# Designing a nanobody against an Mth938-like domain-containing protein

Target, an Mth938-like domain-containing protein from Pseudomonadota: MKYNLEQAPTIHTVHSFGWDSVRIGASLQLRSFIVTPDALYADWSAQVGVPLTSEDLAPLQKLGADIILIGTGPEQCLPDMAPFRAFVDRGQSIEFMSSTAACRTYNILAIEQRKVAAGIILPLGMKP

Starting nanobody, numbered sequentially along the chain: EVQLVESGGGLVQAGGSLRLSCVASGIDISTYIMAWYRQPPGNERDWVATIYGDILRYADSVKGRFTVSRDNAKNTLYLQMNSLEPEDTATYYCWDWSRKIWGQGTLVTVSS

All structures and binding outcomes here are predicted from modelled complexes rather than measured.

## CDR2 and CDR3 against the target's loops

Q: How do the binder's CDR2 mutations Y52W and I55L compare with the starting design, the first reference?

A: The calculation disfavors them. Trp52 covers more target residues than tyrosine but loses the hydrogen bond to target Met126's backbone, while Leu55 makes no steady contact. Broader packing apparently fails to offset these losses.

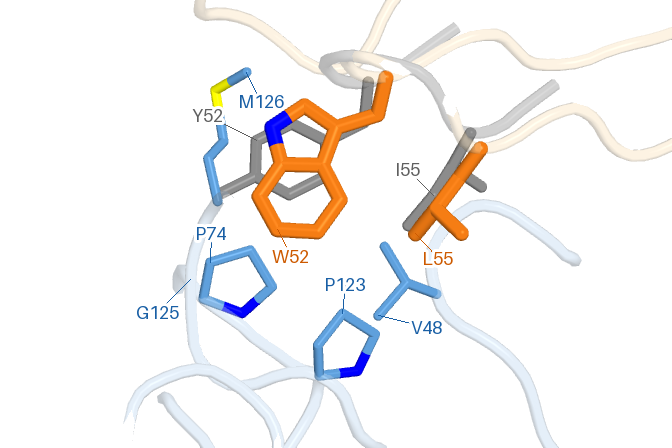
Y52W and I55L, with old side chains gray and new ones orange, near target Val48, Pro74 and Met126 in blue. Dashes in these pictures mark polar contacts in a single prediction; the text counts only contacts that most of the models share.

Q: What follows from R57N in CDR2 with S98K and K100R in CDR3?

A: A predicted gain makes this the reference. Asn57 keeps arginine's contacts and adds a hydrogen bond to target Gln47, and Arg100 bonds to target Leu78's backbone. Lys98 loses serine's hydrogen bond but stays against target Glu75, whose charge it complements. The added bonds may help, though no mutation is isolated.

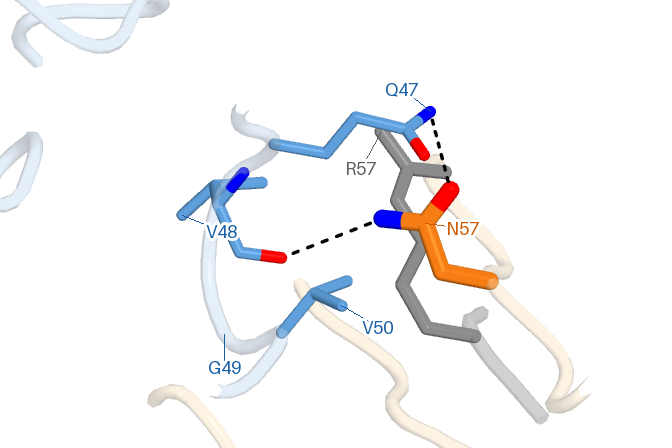
R57N beside target Gln47, Val48 and Val50.

Q: How does CDR2 respond to T50P and Y52V?

A: The predicted loss is large, and no reliable complex emerges. In the reference, Thr50 and Tyr52 hydrogen-bond to the target backbone at Gly49 and Met126, respectively. Neither replacement has a hydroxyl, and proline may also distort the binder's backbone.

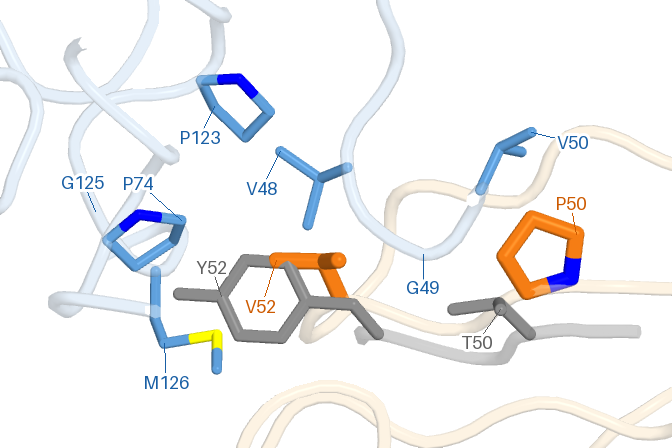
T50P and Y52V with target Gly49, Pro74 and Met126.

## CDR1 and its neighbors

Q: What do Y32M and I33E do in CDR1?

A: They are strongly disfavored, leaving the binder's placement uncertain. In the reference, Tyr32 only grazes target Glu75, but Ile33 rests on target Val48 and Pro74. Glutamate would put a charge against that nonpolar patch, near another acid, a plausible source of trouble.

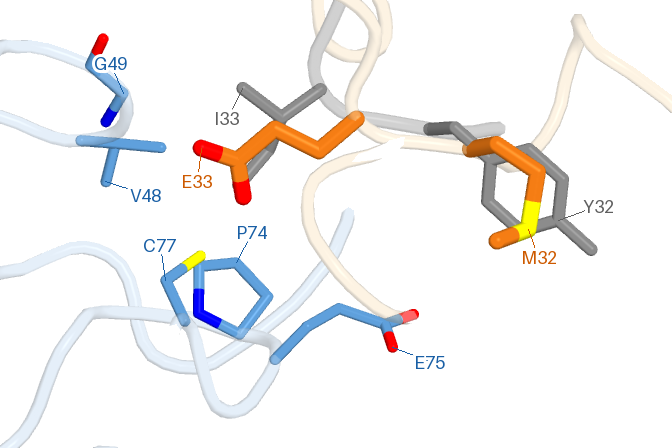
Y32M and I33E near target Val48, Pro74 and Glu75.

Q: What if those positions take Y32K and I33V?

A: The modelled interface improves, and both mutations join the reference. Val33 keeps target Val48 and trades Pro74 for Glu75, to which its backbone hydrogen-bonds. The smaller side chain may allow that approach. Lys32 remains marginal, although its charge could suit target Glu75.

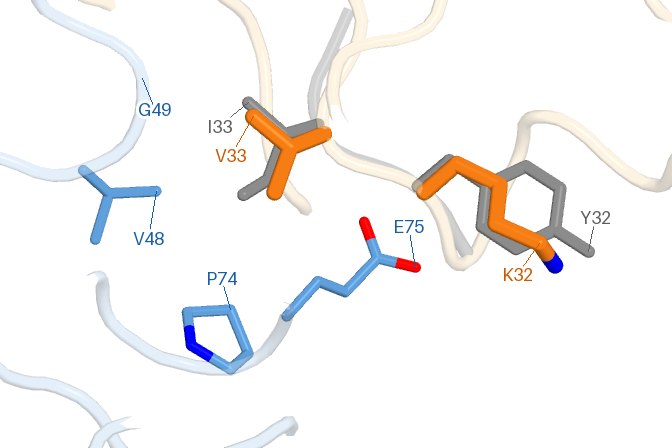
Y32K and I33V beside target Val48, Pro74 and Glu75.

Q: How does a candidate with T31F in CDR1 and K98Y in CDR3 fare?

A: The prediction is essentially unchanged, so the reference stays. Tyr98 lies along target Pro74 through Cys77 and bonds to target Thr72's backbone. However, Phe31 scarcely reaches target Met126, and Val33 loses its bond to target Glu75. Gains and losses seem to cancel.

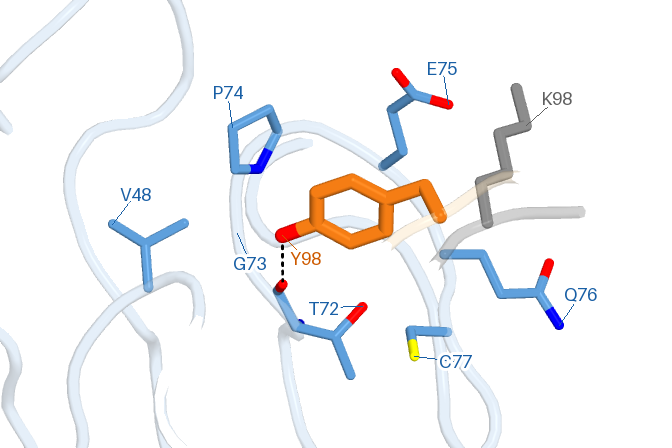
K98Y with target Thr72, Pro74, Glu75 and Cys77.

Q: What happens with V33L in CDR1 and Y52I in CDR2?

A: This candidate is expected to be a much weaker binder. Leu33 meets target Cys77 instead of Val48 and Glu75, losing the backbone hydrogen bond. Ile52 still touches target Met126, but its side chain cannot bond to it. Both losses probably matter.

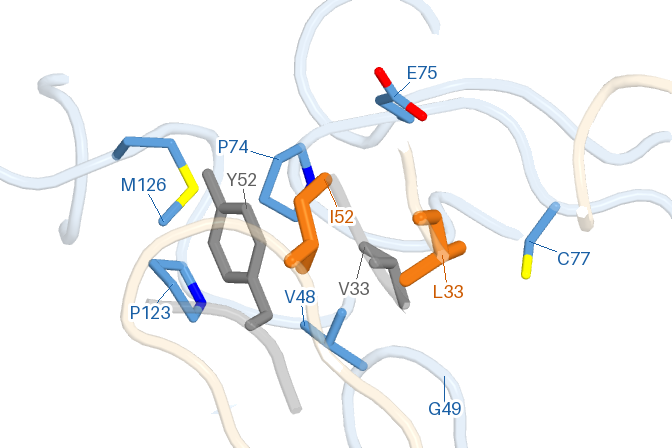
V33L and Y52I among target Val48, Glu75, Cys77 and Met126.

Q: What is the effect of T50R in CDR2 with R100L in CDR3?

A: The pair is predicted to destabilize the complex severely, and no dependable arrangement is found. Arginine may be too long for Thr50's place against target Gly49. Leucine, meanwhile, lacks the donor groups that let Arg100 bond to target Leu78.

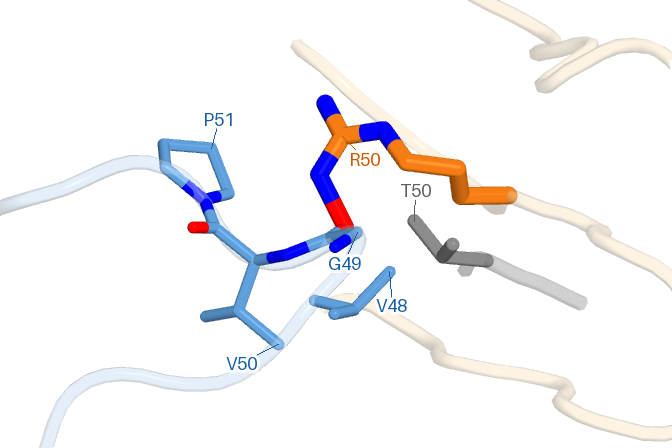
T50R beside target Gly49, Val50 and Pro51.

Q: How do S30K and V33L, both in CDR1, compare with the reference?

A: They bring a predicted loss. Binder position 30 only brushes target Met126 either way. Leu33 touches target Val48 and Gly49 but again lacks the bond to Glu75, and binder Asp96 now sits near that like-charged residue. Leucine's bulk may shift the fit.

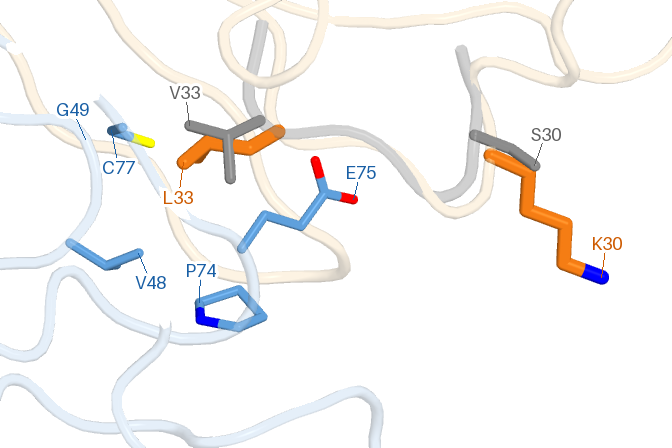
S30K and V33L with target Val48, Gly49 and Glu75.

Q: What about T31I and V33T in the same loop?

A: The modelled interface deteriorates. Ile31 preserves the contact with target Met126. Thr33 keeps the backbone bond to target Glu75 and adds a side-chain bond, yet loses target Val48. Nonpolar packing may be worth more here than an extra polar contact.

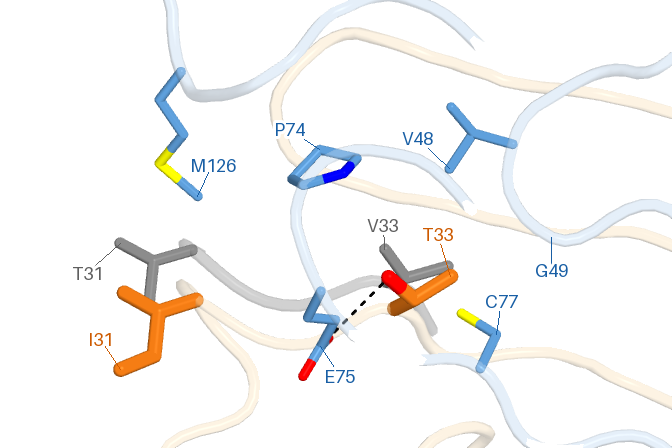
T31I and V33T near target Val48, Glu75 and Met126.

## CDR2 between target Gln47 and Met126

Q: Where does T31A in CDR1 lead when combined with T50D and N57R in CDR2?

A: It leads to a large predicted loss, with no trustworthy pose to inspect. Aspartate would bring a charge to the target backbone at Gly49, where threonine offers a neutral hydroxyl. Restoring Arg57 may also forfeit the bond to target Gln47.

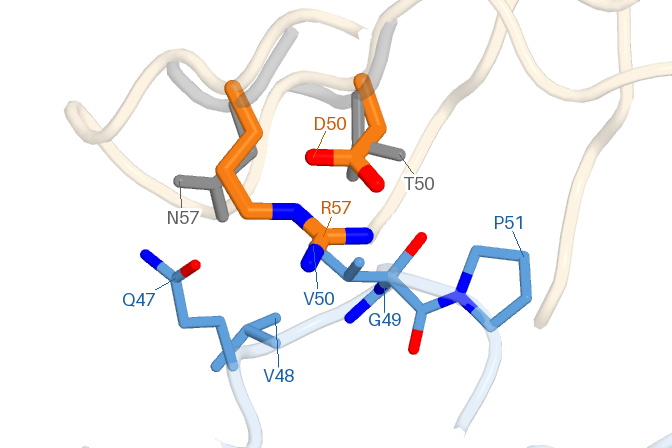
T50D and N57R, overlaid on the earlier design's pose, with target Gln47, Gly49 and Val50.

Q: How do the CDR2 mutations G53V and I55L fare?

A: The calculation favors this candidate, which becomes the reference. Val53 settles against target Met126, which glycine hardly reaches, and position 55 switches from target Pro123 to Val48. Tyr52 gives up packing on both Met126 and Val48 but keeps its hydrogen bond. Since I55L also appears in the disfavored Y52W candidate, any benefit from it may depend on its neighbors.

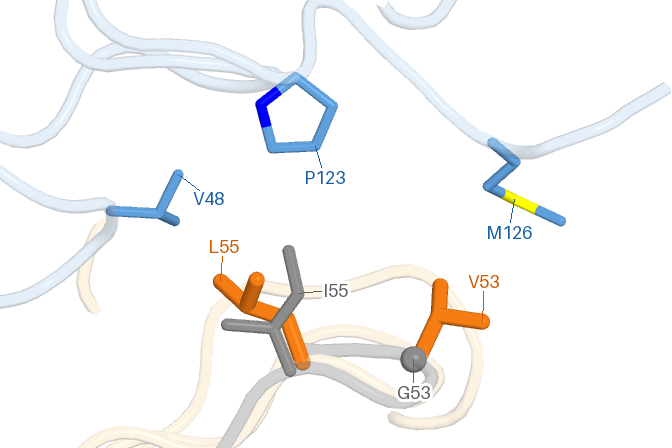
G53V and I55L with target Val48, Pro123 and Met126.

Q: What results from T31N in CDR1 with V53S and N57K in CDR2?

A: Much weaker binding is expected. Lys57 still bonds to target Gln47 but no longer to Val48's backbone, and Leu55 also leaves Val48. Asn31 only skims target Met126, while Ser53 offers it less nonpolar surface. Both patches appear to loosen.

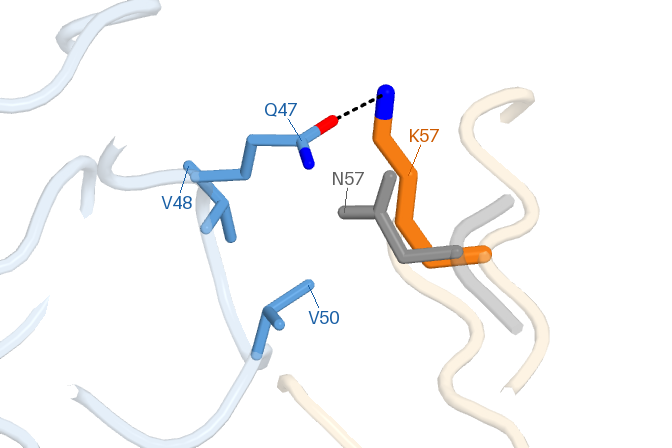
N57K beside target Gln47, Val48 and Val50.

## The binder's aromatic contacts

Q: How does the candidate with Y52V in CDR2 and W97M and R100Y in CDR3 compare?

A: Its modelled interface deteriorates sharply. Val52 leaves target Met126, and Met97 loses tryptophan's contacts with target Gly49, Pro51 and Cys77, making a backbone bond with Leu78 instead. Tyr100 touches target Leu78 without arginine's bond. Changes elsewhere suggest that the whole binder shifts.

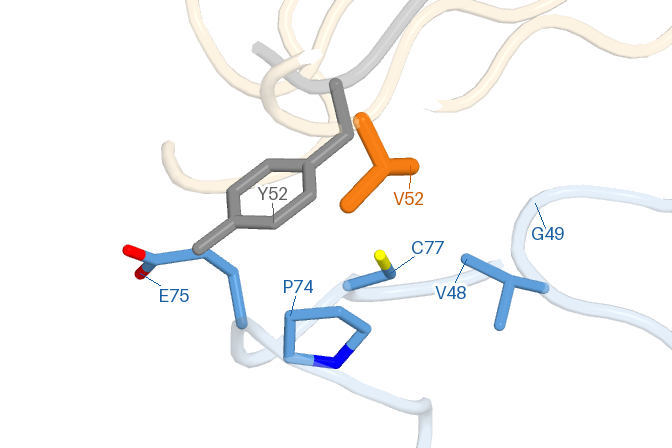
Y52V, with the old binder overlaid on the new pose, near target Val48, Glu75 and Cys77.

Q: What do K32R, Y52I and K98R, one in each CDR, do together?

A: They are heavily disfavored, and the model finds no convincing placement. Both arginines preserve charge, so losing Tyr52's ring and hydroxyl is the likeliest cause, though this candidate cannot establish that.

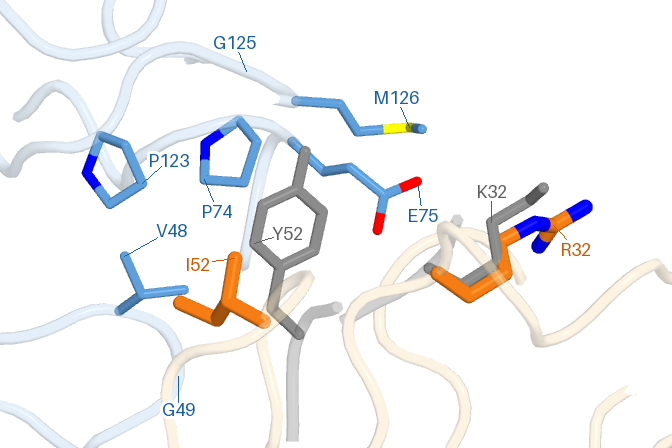
K32R and Y52I, overlaid on the earlier design's pose, with target Pro74, Glu75 and Met126.

Q: What comes of Y52F and L55Y in CDR2 with W97Q in CDR3?

A: They are predicted to destabilize the complex greatly. Phe52 keeps ring packing but lacks the bond to target Met126. Tyr55 exchanges target Val48 for Pro123. Gln97 bonds to target Glu75's backbone but loses Gly49 and Pro51, suggesting that it poorly replaces tryptophan's broad ring.

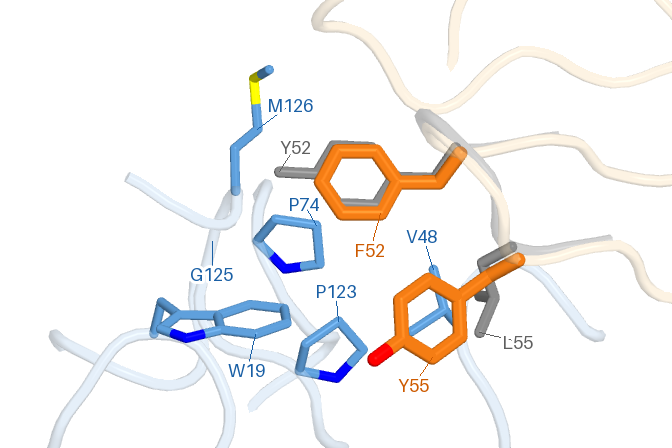
Y52F and L55Y near target Val48, Pro123 and Met126.

## The whole interface

The best design carries Y32K, I33V, G53V, I55L, R57N, S98K and K100R. Its interface is confidently modelled, and it is expected to be a far stronger binder than the starting nanobody.

Its sequence: EVQLVESGGGLVQAGGSLRLSCVASGIDISTKVMAWYRQPPGNERDWVATIYVDLLNYADSVKGRFTVSRDNAKNTLYLQMNSLEPEDTATYYCWDWKRRIWGQGTLVTVSS

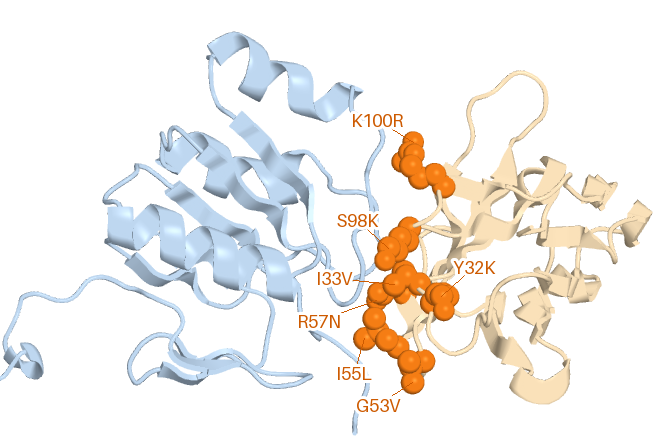
The final complex, with the target pale blue, the binder pale orange and side chains that differ from the start as orange spheres.

The predictions favor a binder that hydrogen-bonds to the backbone of the target's loops. Binder Trp47, Thr50 and Trp97 bond to target Gly49, Tyr52 to target Met126, Asn57 to target Val48, and Arg100 to target Leu78. This suggests a small hydroxyl side chain at 50, a hydroxyl-bearing ring at 52, a short amide at 57, a long donor at 100, and broad rings at 47 and 97 against target Pro51.

Around these bonds, the calculation favors modest nonpolar side chains: Val33 and Leu55 against target Val48, and Val53 against target Met126. Binder position 98, beside target Glu75, appears to accept lysine or tyrosine.

The predictions argue against replacing Thr50, Tyr52 or Trp97, placing leucine or a polar residue at 33, or putting a long basic side chain at 57. Because every candidate combines mutations, each of these preferences remains an inference.